The binder covers a patch on a YhcH/YjgK/YiaL family protein from Odoribacter where a short helix lies beside an exposed strand. The helix offers a tyrosine among charged residues, and the strand offers isoleucines and a free backbone edge. All structures and outcomes here come from computation, not experiment.

Target sequence: MIIGSLTQTKRFEILHPDFKKVFEYVRSGNWQQVTAGKIILEEDKIWVNVDEVTGKSREAAKLEAHNRFIDIQIPLLQEETFGWEERGRLAMEEEEGYQVQNDILFYQERPALYFTLPVGDFVIFFPEDAHAPCIGNGKMKKMVVKVKL

Starting binder: QKLFLLNFLPNFKKENKKFRYIIELPDYGVKYEIKLHYNADTKLLIVQVIVKQPVDEEVVKEIRRETKKIVDEIRKRHPDVTVIKAMQVPGNSQ

Backbone model:
């Protein structure tokens, strides 16, 4: 997992061929006022979800992981707390619980650590990063970028 | 409409620019927006396509085809400008 600031993205742009475009796009907008919805940058390869959700307790937030897409998650109006765990330490078998259509597997184990990401920062979750997102109090607005491996 | 959009491209020099256009597809009864956001410091042009109503796959393909023509011509005329196309559609995302 990688945590950084949207003010300095250049070092992270080399980690994937499409990250330069993604960070250029994310940095170009004023996202606080953007209506919730989906924005397609490249069909089936890169899209941005602008989500409005109710924050979860730590207990209610389940660990999830993805097989085919990288997540870049960005709090927009408020800080967001995440749980994290190394996926290799989790017991769920992919063939039993993986949802192919949504590229998601949920886990029942608790996160190894929790961290809080302020507005203006991002976190990158690779397939090995199990994460429990959307922890907080009240209404939350966030950006979730999906980038195909 | 696309010729009109291309005529605004000569302003991609040293100034931030924003343009907004309403495009109509009368054969489908559909309107959509194209917004151009140019940042002169980064030489970045965002071509934002906004579809506010649910539309059939055929209409999406037509919008995508028209937008590709505009983006290709911008890239040809302005090879020093980075162009990112972003298509915003109404989801059944809930």
């Amino acid at each position: 997992m990688i945590i950084g600031s949207l003010t300095q993205t250049k070092r992270f742009e080399i980690l994937h061929p499409d990250f330069k475009k993604v960070f250029e796009y994310v940095r170009s907008g004023n996202w606080q006022q953007v209506t919730a919805g989906k924005i397609i940058l490249e069909e089936d390869k890169i899209w941005v979800n602008v989500d409005e959700v109710t924050g979860k307790s730590r207990e209610a937030a389940k660990l999830e992981a993805h097989n085919r897409f990288i997540d870049i998650q960005i709090p927009l109006l408020q800080e967001e707390t995440f749980g994290w765990e190394e996926r290799g330490r989790l017991a769920m078998e992919e063939e039993e619980g993986y949802q192919v259509q949504n590229d998601i597997l949920f886990y029942q184990e608790r996160p190894a650590l929790y961290f809080t990401l302020p507005v203006g920062d991002f976190v990158i979750f690779f397939p090995e990063d199990a994460h429990a997102p959307c922890i907080g109090n009240g209404k939350m607005k966030k950006m979730v970028v999906k980038v195909k491996l | 409409q696309k010729l009109f959009l291309l005529n605004f491209l000569p302003n991609f020099k040293k100034e931030n620019k924003k343009f907004r256009y309403i495009i109509e597809l009368p054969d489908y009864g559909v309107k959509y927006e194209i917004k151009l956001h140019y940042n002169a410091d980064t030489k970045l042009l965002i071509v934002q396509v906004i579809v506010k109503q649910p539309v059939d796959e055929e209409v999406v393909k037509e919008i995508r085809r028209e937008t590709k023509k505009i983006v290709d011509e911008i890239r040809k005329r302005h090879p020093d400008v980075t162009v990112i196309k972003a298509m915003q559609v109404p989801g059944n995302s809930q």

At the outset, the binder's fourth strand runs along the target's edge, with Met87 hydrogen bonding backbone to backbone with target Ile40. Binder Ile84 rests against target Lys21, Glu24 and Tyr25, and binder Ala86 also meets Tyr25. From the binder's helix, Arg64 forms a salt bridge with target Glu43.

## Variant 1: third and fourth strands

Next to the starting design, the I46V+K85R+M87L variant is predicted to bind the target better. Leu87 keeps the backbone hydrogen bond to target Ile40 and adds side-chain packing against it. Val46 settles against target Asn30, where the isoleucine lay on Tyr25 and Ser28, and Arg85, like the lysine, only grazes target Ile40 and Leu41. The new leucine–isoleucine contact is a plausible source of the gain, though the replacements are not separated. All three carry forward in the running best.

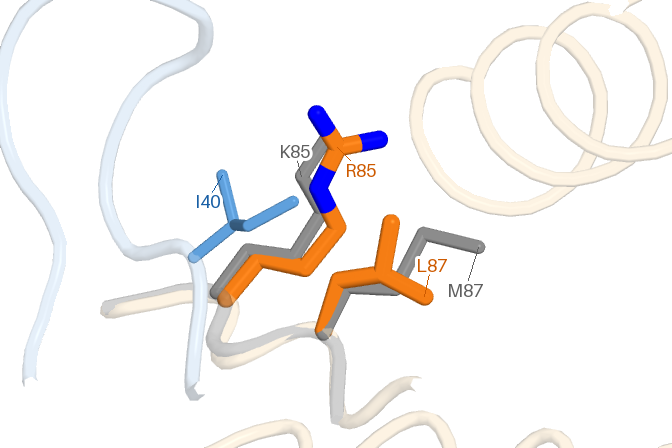
M87L and K85R near target Ile40, with old side chains gray, new ones orange and target residues blue. In every panel, a dashed line is a polar contact in that particular model; the description keeps to bonds found in a majority of the models.

## Variant 2: positions 7, 13 and 32

Once N7D+K13L+Y32F is in the sequence, predicted affinity is lower. None of these binder positions, two in loops and one on the second strand, holds a steady contact with the target before or after. Binder Val46 loses its packing on target Asn30, so the effect may be indirect. The running best stands.

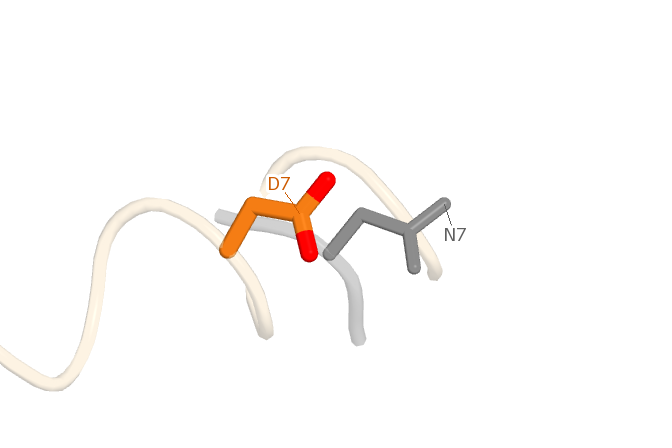
N7D, with no target residue near enough to be drawn.

## Variant 3: facing the target helix

So, the I84E+A86Y variant versus the running best: the variant is expected to bind far more weakly. It has no reliable docked arrangement, so I can only reason from the old contacts. Glu84 would put a carboxylate where isoleucine lay against target Tyr25 and the acidic Glu24. Tyr86 would bring a large ring where a methyl group already reaches Tyr25. Either could be damaging, and neither is kept.

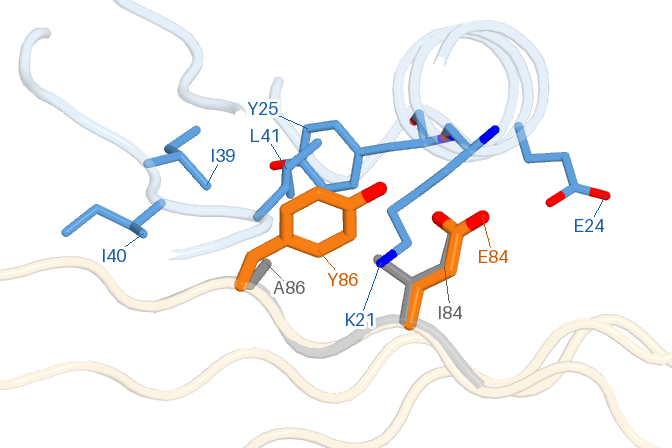
I84E and A86Y laid onto the earlier pose, with target Lys21, Glu24, Tyr25 and Ile39 to Leu41.

## Variant 4: positions 44, 86 and 87

Next to the running best, the L44F+A86I+L87P variant is predicted to bind much worse. Again the binder finds no convincing placement. Proline has no amide hydrogen and fits poorly in a strand, so it probably disrupts the pairing with target Ile40. Ile86 adds bulk against target Tyr25, while Phe44 enlarges a third-strand residue that only brushed target Glu24 and Ser28. The set is dropped.

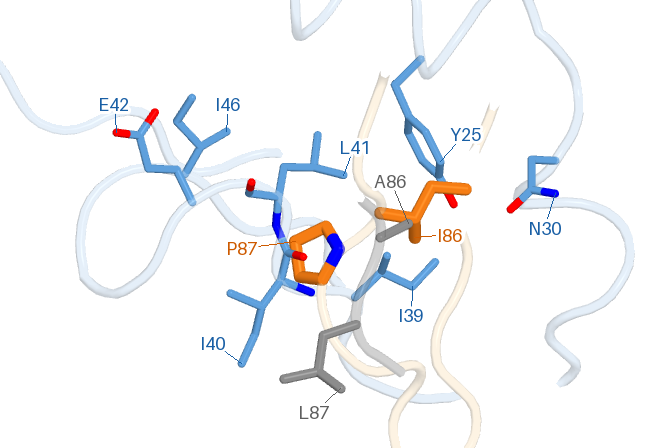
A86I and L87P laid onto the earlier pose, with target residues including Tyr25, Ile39, Ile40 and Leu41.

## Variant 5: helix and tail

Once R64L+G91A is in the sequence, computed affinity is higher. Leu64 gives up the salt bridge to target Glu43 but still packs against that residue. Exposed ion pairs often contribute little, since water solvates both partners well, and this one appears dispensable. Ala91, in the binder's tail, lightly touches target Gly37, where the glycine skimmed Ala36 to Lys38. Binder Gln48 also gains packing on target Asn30. The credit cannot be divided, and this becomes the running best.

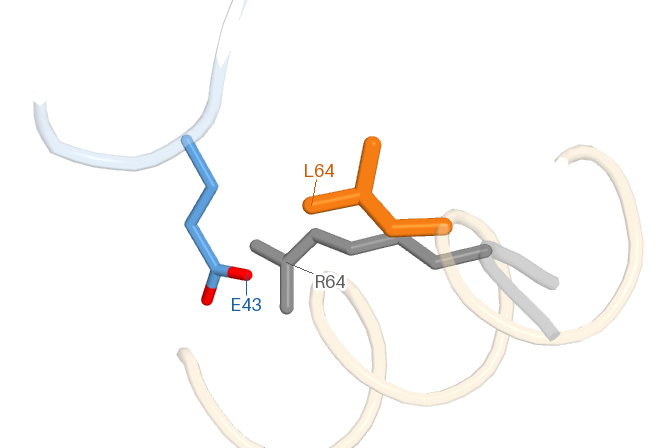
R64L beside target Glu43.

## Variant 6: positions 37 and 56

So, the H37S+D56S variant versus the running best: they are predicted to bind about the same. Shortening His37 on the binder's second strand removes a hydrogen bond to target Asn30, and binder Gln48 stops packing there too. Loop position 56 has no steady target contact either way. These Asn30 contacts seem to matter little, and the running best is unchanged.

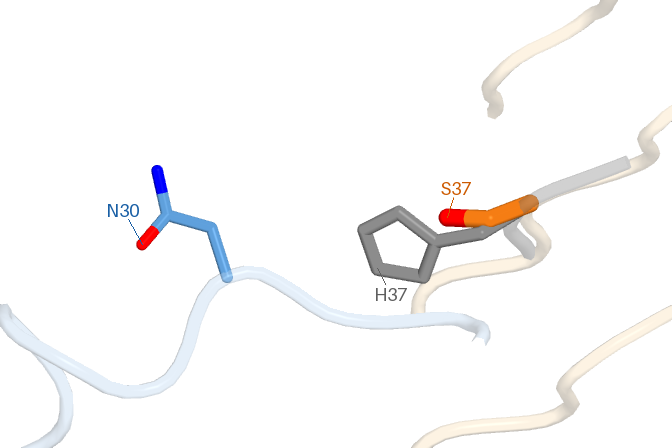
H37S and target Asn30.

## Variant 7: across the binding face

Next to the running best, the V46D+Q48V+L64S+L87F variant is modelled as a much weaker binder. No dependable complex emerges. Asp46 introduces a charge where valine lay against target Tyr25 and Asn30, and Val48 cannot make glutamine's side-chain hydrogen bond to Asn30. Ser64 offers less surface to target Glu43, and Phe87 may fit Ile40 less well than leucine. With so much changed, I cannot single out a cause. None is retained.

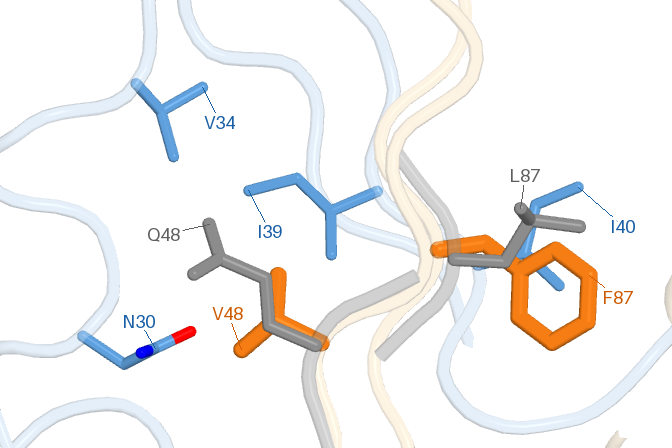
L87F and Q48V laid onto the earlier pose, with target Asn30, Val34, Ile39 and Ile40.

## Variant 8: first strand and loops

Once I23Y+T42K+P54V+D56S is in the sequence, affinity is expected to be higher. The contacts do not explain this. Binder positions 23, 54 and 56 make no steady target contact before or after, and Lys42, unlike the threonine, comes close to target Arg27, a normally unfavorable meeting of like charges. A change in the binder's own fold is possible, but that is a guess. All four enter the running best.

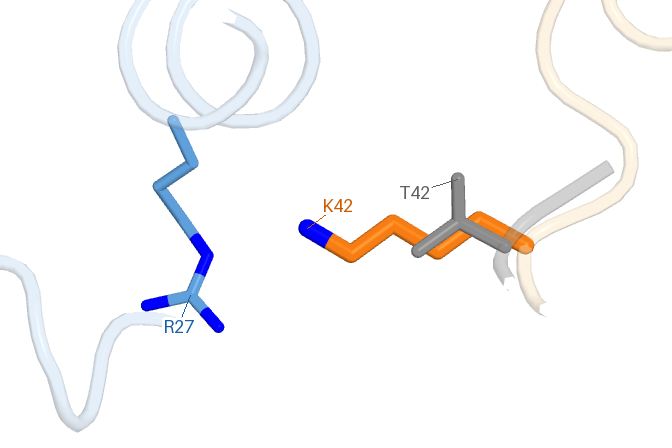
T42K near target Arg27.

## Variant 9: positions 84 and 85

So, the I84L+R85E variant versus the running best: the variant is predicted to bind far more weakly. Leu84 still lies against target Glu24 and Tyr25 but loses Lys21, and leucine lacks the beta branching that suits isoleucine to a strand. Glu85 skims target Ile40 and Leu41 just as arginine did, yet reverses the charge near an acidic stretch that includes target Glu43. Shape or charge could be responsible, and both replacements are discarded.

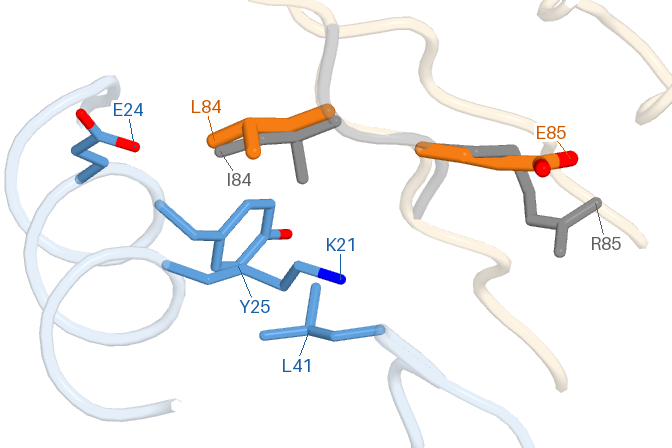
I84L and R85E with target Lys21, Glu24, Tyr25 and Leu41.

## Variant 10: strand end and tail

Next to the running best, the Q88M+A91P variant is predicted to bind about equally well. Met88 packs against target Asn30, Val34 and Ile39, where the glutamine made only glancing contact. Pro91 likewise sits more snugly than alanine, against target Ala36 and Gly37. Extra contact at this end brings no clear computed benefit, so the running best stays.

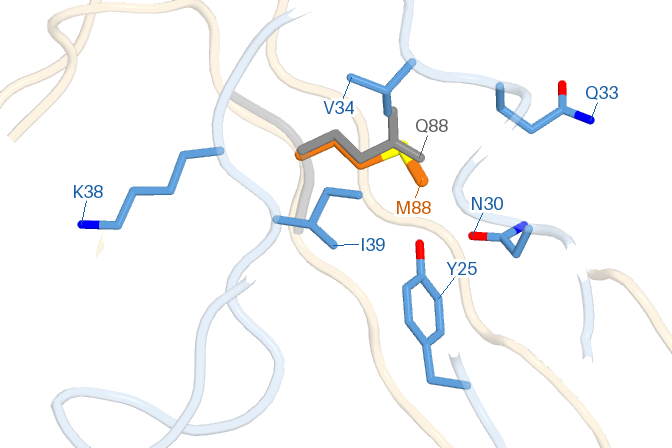
Q88M among target residues including Asn30, Val34 and Ile39.

## Variant 11: positions 85 and 87

Once R85Q+L87K is in the sequence, modelled affinity is much lower. The binder no longer docks with any certainty. Lys87 would place a charged, flexible chain where leucine covered hydrophobic target Ile40. Gln85 removes the positive charge, as Glu85 did in another poor variant, so that position may contribute despite its slight contact. Neither replacement goes forward.

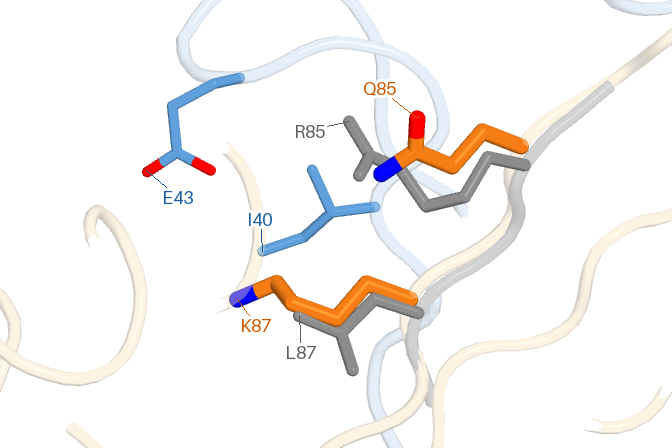
L87K and R85Q laid onto the earlier pose, with target Ile40 and Glu43.

## Variant 12: positions 60 and 89

So, the V60I+V89A variant versus the running best: the variant is expected to bind more weakly. Ala89 preserves the backbone hydrogen bond to target Lys38 but loses valine's packing against it, which I suspect is the main cost. On the binder's helix, Ile60 hardly reaches target Ile40, as before. Binder Leu64 gains contact with Ile40, while binder Arg75 approaches the like-charged target Lys21. The pair is set aside.

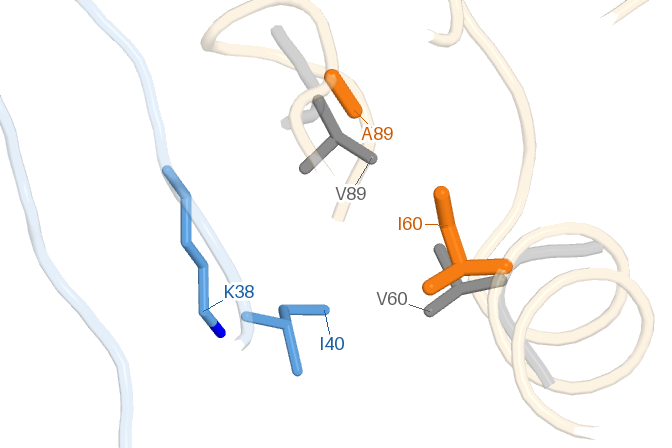
V89A and V60I with target Lys38 and Ile40.

## Variant 13: positions 46, 87, 88 and 91

Next to the running best, the V46H+L87I+Q88F+A91Q variant is predicted to bind far worse. Phe88 spreads over target Thr35 to Gly37 and Ile39, and Gln91 presses on Ala36 and Gly37, both making more contact than their predecessors. But Ile87 keeps only its backbone bond to target Ile40, and His46 grazes Ser28 without valine's light touch on Tyr25. Binder Ile84 comes off target Glu24 and Tyr25, and binder Lys42 leaves Arg27. The binder seems to trade central packing for peripheral contact, and the variant is not kept.

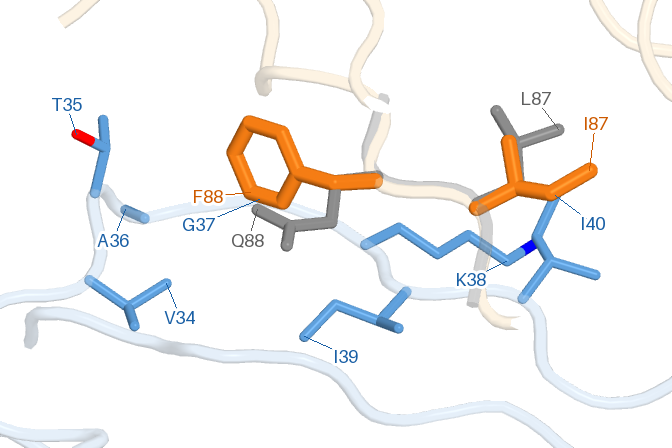
Q88F and L87I along target Val34 to Ile40.

## Variant 14: positions 42 and 86

Once K42R+A86M is in the sequence, predicted affinity is much lower. No trustworthy binding mode remains. Arg42 conserves the charge that lay near target Arg27, so suspicion falls on Met86, which replaces the small side chain against target Tyr25. Tyrosine, isoleucine and methionine here all accompany a lost placement, suggesting a tight space, although none is tested alone. The running best holds.

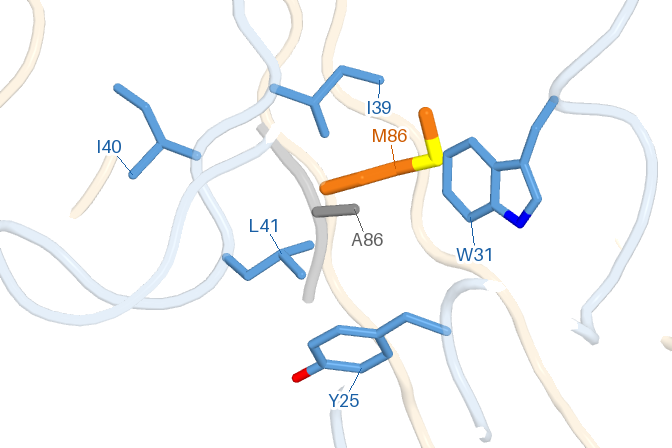
A86M laid onto the earlier pose, with target Tyr25, Trp31 and Ile39 to Leu41.

## Variant 15: positions 13, 28 and 47

So, the K13L+Y28F+V47A variant versus the running best: predicted binding is about the same. These two loop positions and one third-strand position have no steady target contact in either form, though binder Arg75 moves near target Lys21. K13L also appeared in variant 2, so it is probably not sufficient for the loss there. Nothing is carried forward.

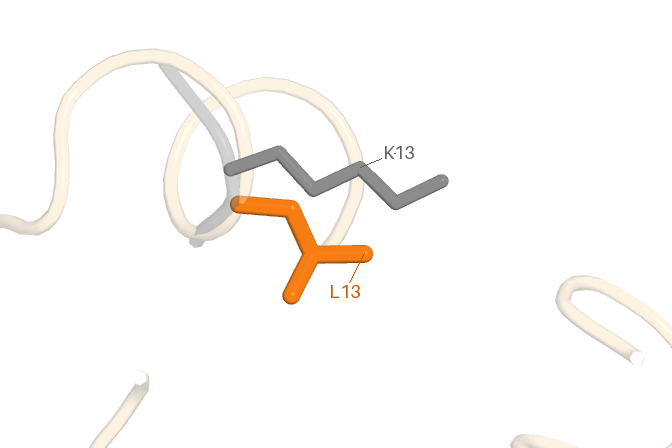
K13L, with no target residue close enough to be shown.

## What the target wants

The overall best is variant 8, which carries I23Y+T42K+I46V+P54V+D56S+R64L+K85R+M87L+G91A. It is predicted to bind far better than the starting design, with a confidently modelled interface.

Final binder: QKLFLLNFLPNFKKENKKFRYIYELPDYGVKYEIKLHYNADKKLLVVQVIVKQVVSEEVVKEILRETKKIVDEIRKRHPDVTVIRALQVPANSQ

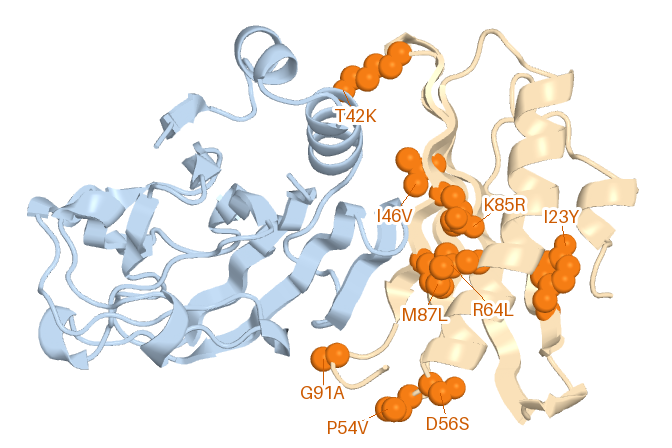
The whole final complex, with the target pale blue, the binder pale orange and side chains that differ from the start as orange spheres.

The predictions favor a binder strand that pairs with the target's edge, through backbone hydrogen bonds from binder position 87 to Ile40 and from 89 to Lys38. Aliphatic side chains should back up those bonds, with leucine at 87 and valine at 89. Facing the target helix, they favor isoleucine at 84 across Lys21, Glu24 and Tyr25, and a small alanine at 86 against Tyr25. Binder Lys61 and Leu64 pack on target Glu43, with no need for a salt bridge from 64. More tentatively, binder position 85 should stay positive and 46 compact and nonpolar.

The changes to avoid, all inferred from combined replacements, are bulk at binder position 86, charge at 84 or 87, proline in the pairing strand and a shorter side chain at 89. Even swaps between leucine and isoleucine at 84 and 87 deserve caution, and added contact from 88 and 91 is not predicted to make up for loosening the center.